Scientist: The target is a predicted Fe-Mo cluster-binding protein of the NifX family, from an unclassified Butyrivibrio.

Target sequence: MKYQVALASYSGENIDLHFGRCVKFLIAEITDNANWEYVDEIDTGLACNGGCDHENIEAVAEKISHCKYALSARIGPGAARILLSKGIKALEIENEIDQAIEKLMIYDRARSDRAVVENT

Starting nanobody, numbered sequentially: QVQLVESGGGLVQPGGSLRLSCAASGFTISDSYMTWVRQAPGKGPEWIAVIFDGNFEIRTDSTKGRFTISRDNAKNTLYLQMTSLKPEDTALYYCAKIDVDGGLILILYRGPGTQVTVSS

All structures and binding effects here are computed, not measured.

What happens in the first step, with F52L+G103Y in the nanobody?

Colleague: Predicted affinity decreases sharply, so the starting design stays. There, Phe52 in CDR2 rests against target Lys103 and Ile106, while the backbone of Gly103 in CDR3 hydrogen-bonds to target Arg109. The variant has no reliable pose, so lost aromatic packing and crowding by tyrosine are only possible explanations.

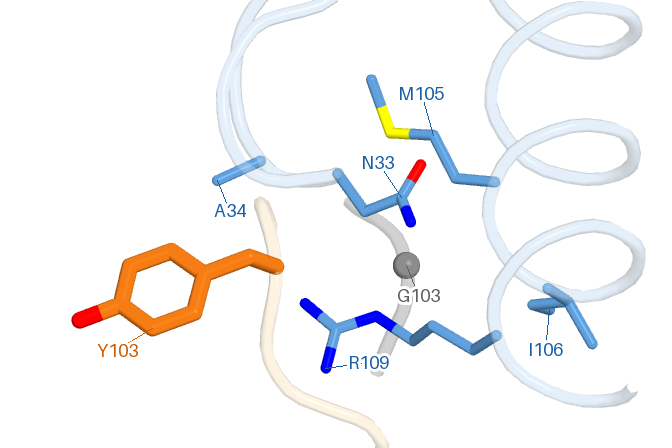
G103Y overlaid on the earlier pose near target Met105 and Arg109, with the old side chain gray, the new orange and target residues blue. Here and below, any dashes link polar atoms that lie close in one sampled model; only those that persist from model to model count as bonds in the text.

Scientist: What about D101A+I107N?

Colleague: Computed binding goes down steeply, with no dependable placement. In CDR3, Asp101 only grazes target Glu102, but Ile107 lies against target Val117 and makes backbone hydrogen bonds to Glu118 and Thr120. Polar asparagine may be a poor partner for that valine.

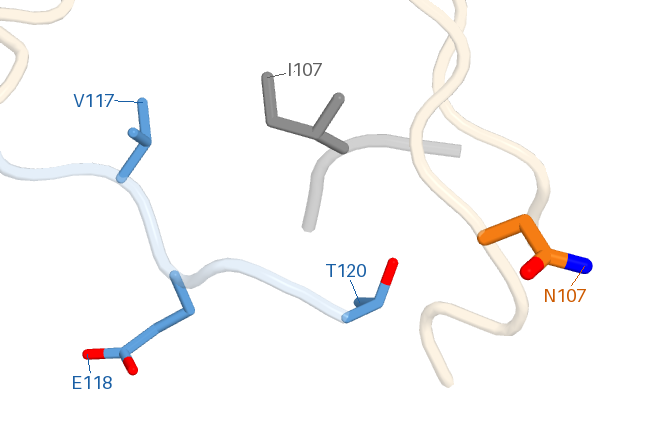
I107N overlaid on the earlier pose beside target Val117, Glu118 and Thr120.

Scientist: And F52P+V100I+I107M?

Colleague: It is predicted to bind far worse, and its pose is uncertain. These mutations alter hydrophobic packing in both loops, including where binder Val100 meets target Glu102 and Ile106. Proline could also distort CDR2, but the effects can't be separated.

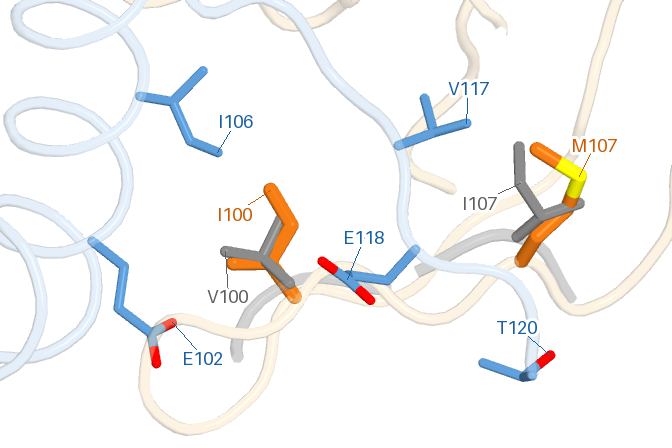
I107M and V100I on the earlier pose, with target Glu102, Ile106 and Val117.

Scientist: How does I58L+L104F+L106N fare?

Colleague: Predicted affinity decreases greatly, leaving no trustworthy pose. Originally, binder Ile58 sits against target Ile106 and Tyr107. Binder Leu104 and Leu106 touch target Glu118, with Leu104 also reaching Arg109. Altered shape or polarity may spoil those fits.

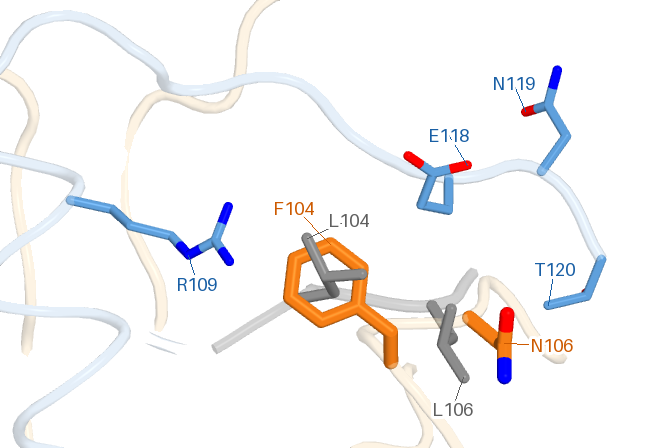
L104F and L106N on the earlier pose, near target Arg109 and Glu118.

Scientist: What does G102R+L104R do?

Colleague: Computed binding goes up, making this the best design so far. Binder Gly102 only skims the target, whereas Arg102 leans on target Ala34 and makes a backbone hydrogen bond to Glu102. Binder Arg104 keeps leucine's packing and adds a salt bridge to target Glu118, though it lies near the like-charged Arg109. Arginine's long stem and charged tip plausibly serve both roles. In the framework, Val37 gains contact with target Val117, while Trp47 loses target Val116.

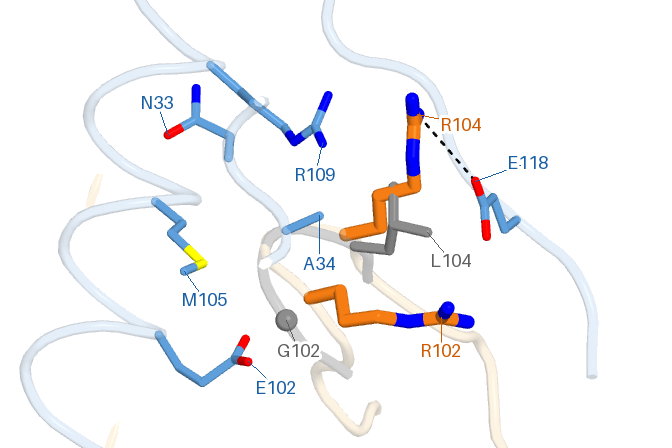
G102R and L104R with target Ala34, Glu102, Arg109 and Glu118.

Scientist: From there, what about F52Q+R104S?

Colleague: That is predicted to bind much worse, without a convincing pose. Serine cannot form the salt bridge to target Glu118, and glutamine replaces the ring over target Ile106 with a polar group. Either loss could matter.

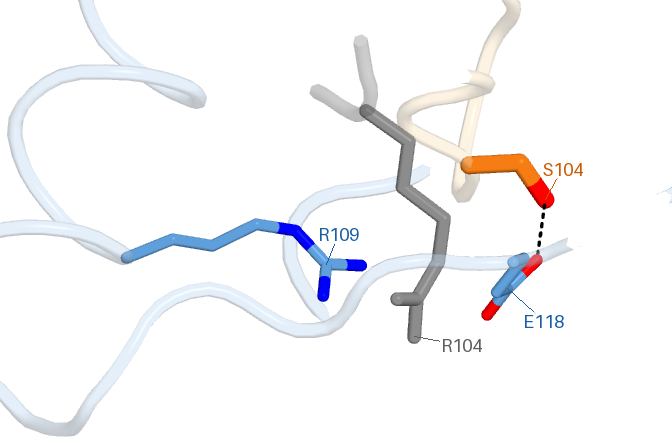
R104S beside target Arg109 and Glu118.

Scientist: And F52Y+V100K?

Colleague: Computed binding goes down heavily, and no clear pose emerges. Binder Phe52 and Val100 both cover target Ile106, so adding a hydroxyl and a charge there may be costly, even with target Glu102 nearby.

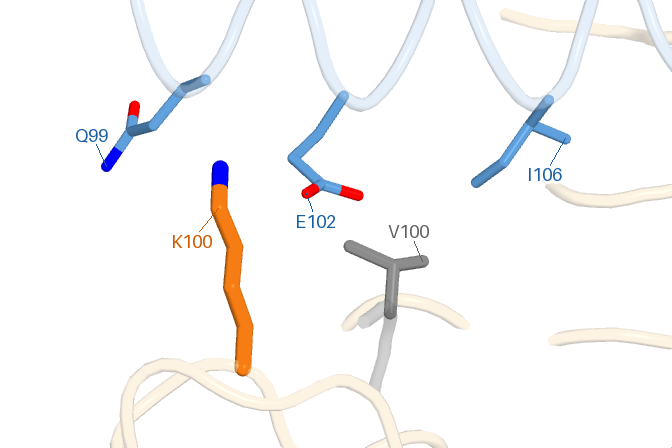
V100K on the earlier pose, with target Gln99, Glu102 and Ile106.

Scientist: What comes of F52Y+G103Y+I107H?

Colleague: A large decrease in predicted affinity, with the placement unresolved. In the best design so far, the Gly103 backbone bonds to target Glu102 and Arg109, an arrangement a bulky ring might disturb. The other mutations add polarity beside target Ile106 and Val117.

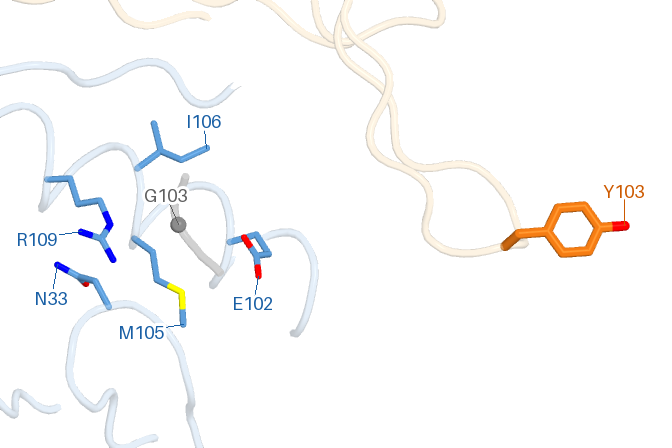
G103Y on the earlier pose, among target Glu102, Met105 and Arg109.

Scientist: How about F52Y+F56Y+I105Y?

Colleague: This variant is predicted to bind far worse and can't be placed reliably. Beforehand, binder Phe52 and Phe56 both contact target Lys103, with Phe56 also touching Ile93, and binder Ile105 pairs its backbone with target Glu118. The tyrosines may be too large or polar, but which one matters is unclear.

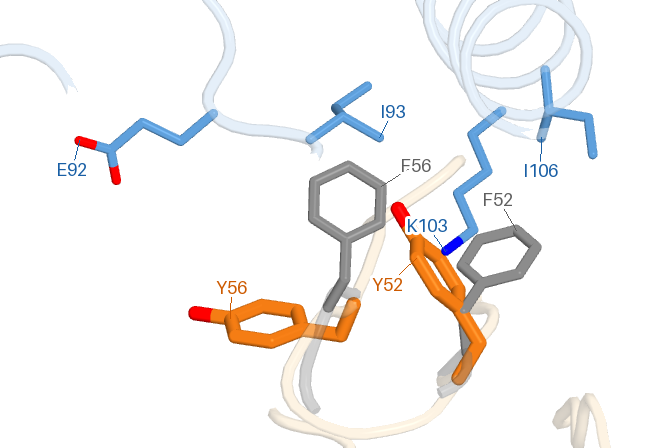
F52Y and F56Y on the earlier pose, with target Ile93, Lys103 and Ile106.

Scientist: What happens with G54D+L106I?

Colleague: Predicted affinity increases greatly, and both mutations carry forward. Binder Gly54 has no stable contact, but Asp54 forms a salt bridge with target Lys103, while binder Asp53 loses its own. Position 54 may offer better geometry for that charge pair. Binder residue 106 trades packing against target Thr120 for a faint touch on Glu118, which doesn't obviously explain a gain.

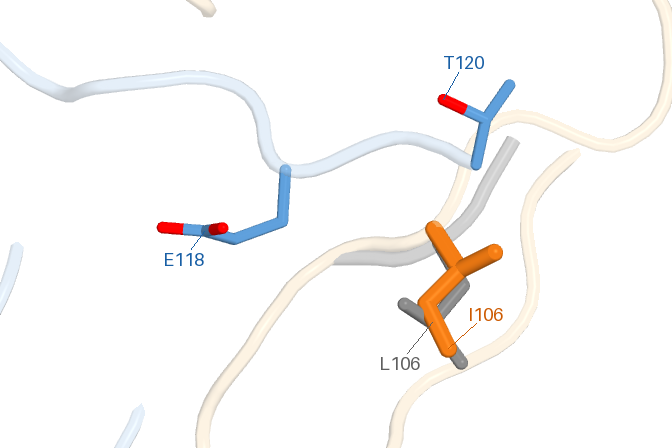
L106I near target Glu118 and Thr120.

Scientist: And the step with G103Y+I105L?

Colleague: Computed binding goes down a long way, with no credible pose. Both original residues bond through their backbones, Gly103 to target Glu102 and Arg109, and Ile105 to target Glu118. Tyrosine is the more drastic change, though it isn't tested alone.

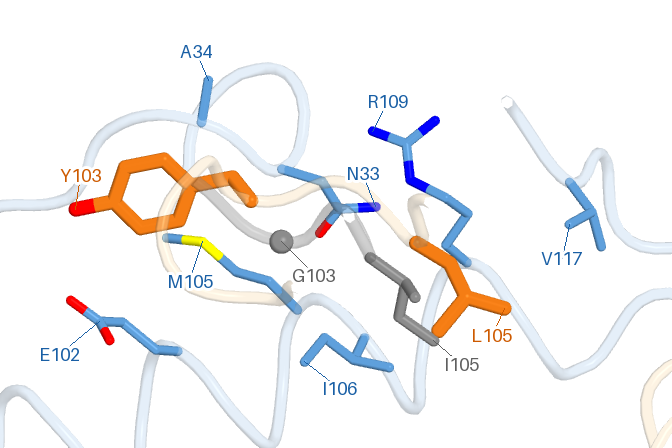
G103Y and I105L with target Glu102, Ile106, Arg109 and Val117.

Scientist: What about R104K+I105L?

Colleague: It is predicted to bind worse, so neither is kept. Binder Lys104 preserves the packing and the salt bridge to target Glu118. Binder Leu105 retains its backbone bond and adds contact with target Ile106. These contacts don't account for the decline.

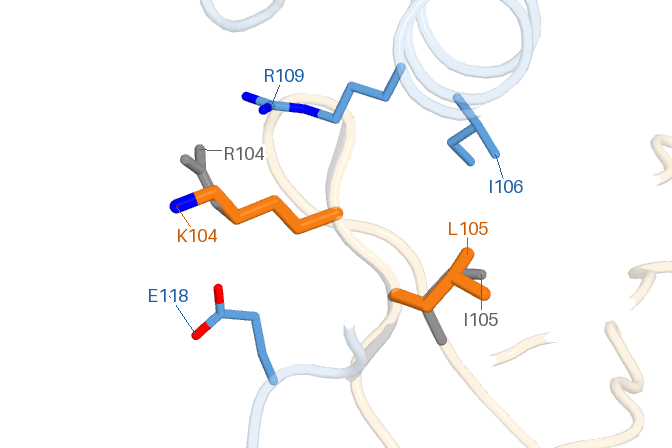
R104K and I105L beside target Ile106, Arg109 and Glu118.

Scientist: How does R59D+R104H turn out?

Colleague: Predicted affinity decreases sharply. Binder Asp59 keeps a backbone bond to target Arg111 and adds a salt bridge with it. Binder His104, however, loses contact with target Arg109 and swaps the Glu118 salt bridge for a hydrogen bond. The cost of this shorter, mostly neutral side chain may outweigh the new charge pair.

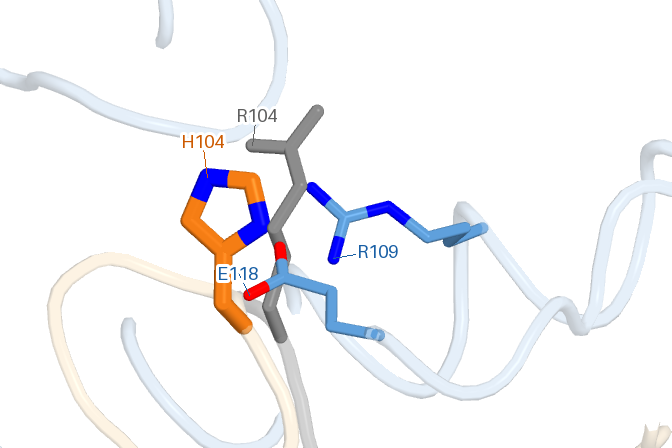
R104H with target Arg109 and Glu118.

Scientist: And D99R+I105L+I107V?

Colleague: Computed binding goes up, and this becomes the best design so far. Binder Leu105 adds packing against target Ile106. Val107 keeps isoleucine's contact with target Val117 and gains backbone pairing with Glu118 and Thr120, perhaps because a smaller side chain lets the chains align. Binder Arg99 just brushes target Thr120, where aspartate has no lasting contact. Elsewhere, binder Trp47 regains target Val116, and binder Ile106 gains packing on target Glu118 as Arg104 loses it.

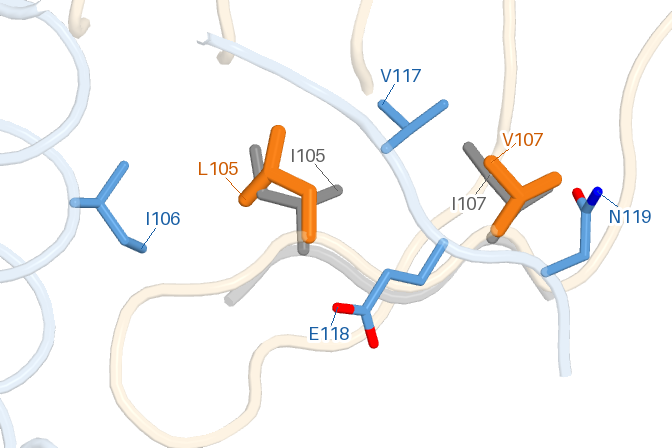
I107V and I105L with target Ile106, Val117 and Glu118.

Scientist: What does G103A+L105I do?

Colleague: Predicted affinity decreases, so both are dropped. Binder Ala103 keeps glycine's backbone bonds and adds contact with target Met105, but binder Ile105 no longer reaches target Ile106. That lost packing may be responsible, or alanine may strain the loop.

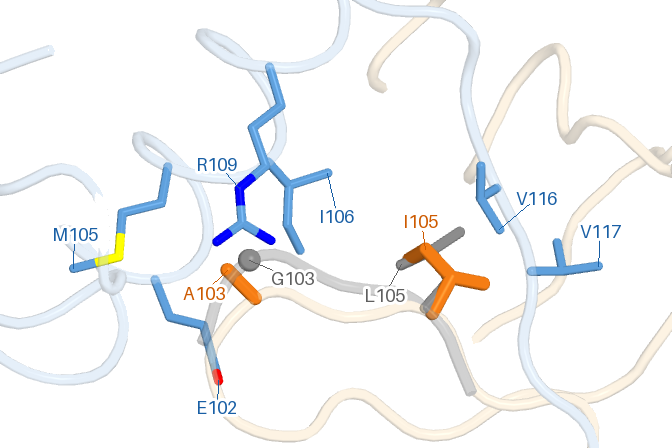
G103A and L105I near target Glu102, Met105, Ile106 and Arg109.

Scientist: How about D54G+R102P?

Colleague: The pair is predicted to bind much worse, with no settled pose. Glycine removes the carboxylate from binder Asp54, which pairs with target Lys103 and hydrogen-bonds to Asn95. Proline replaces the arginine resting on target Ala34 and may also bend CDR3 unfavorably.

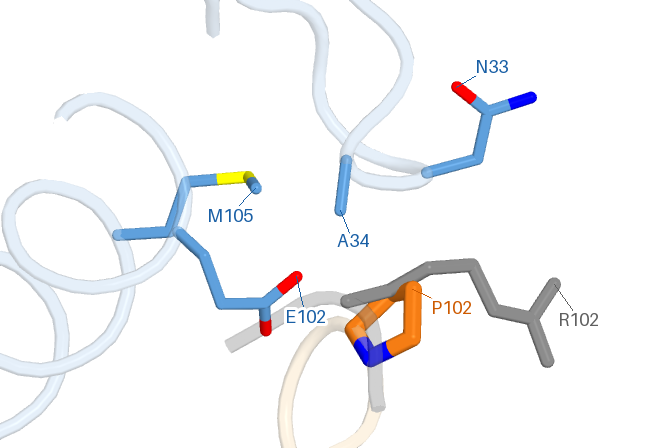
R102P on the earlier pose, beside target Ala34 and Glu102.

Scientist: And D101R+G103H?

Colleague: Computed binding goes down steeply, and neither is kept. Binder Arg101 loses aspartate's light touch on target Glu102. Binder His103 gains packing against target Ala34, Glu102 and Met105 and hydrogen-bonds to Glu102, but lacks glycine's bond to Arg109. Although framework Gly44 gains a bond to target Arg114, binder Phe52, Ile58 and Arg102 all lose some packing. Accommodating histidine may shift the wider interface.

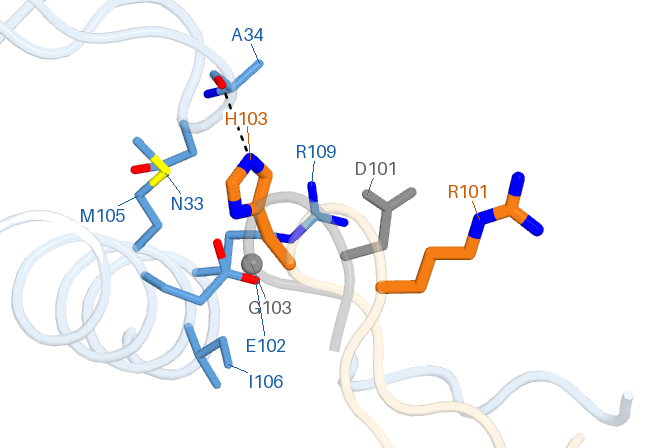
G103H and D101R with target Ala34, Glu102, Met105 and Arg109.

Scientist: Which design is best overall?

Colleague: The one carrying G54D+D99R+G102R+L104R+I105L+L106I+I107V. It is predicted to bind far better than the start, with a confidently modelled interface.

Final sequence: QVQLVESGGGLVQPGGSLRLSCAASGFTISDSYMTWVRQAPGKGPEWIAVIFDDNFEIRTDSTKGRFTISRDNAKNTLYLQMTSLKPEDTALYYCAKIRVDRGRLIVLYRGPGTQVTVSS

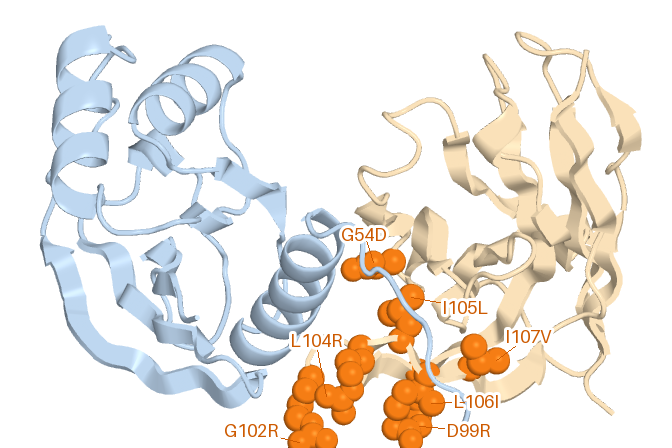
The final complex, with the target pale blue, the binder pale orange and side chains that differ from the start as orange spheres.

Scientist: What does this target want from a binder?

Colleague: The predictions favor hydrophobic cover over target Ile106, supplied by binder Trp47, Phe52, Ile58, Val100 and Leu105, with Phe56 alongside on target Ile93 and Lys103. They also favor nonpolar residues around target Val117, namely binder Val37, Pro45, Trp47 and Val107, while the backbones of binder residues 105 and 107 pair with the target's tail.

Around that core, they favor matched charges: binder Asp54 with target Lys103, binder Asp61 with target Arg111, and binder Arg104 with target Glu118. Binder Arg102 offers a long side chain to target Ala34, and binder Gly103 needs only its backbone to engage the helix.

They disfavor variants that replace binder Phe52, enlarge Gly103, make positions 100 or 107 polar, put proline at 52 or 102, or exchange Arg104, even for lysine. Every step combines mutations, so these preferences are inferences, and an added contact alone doesn't guarantee higher predicted affinity.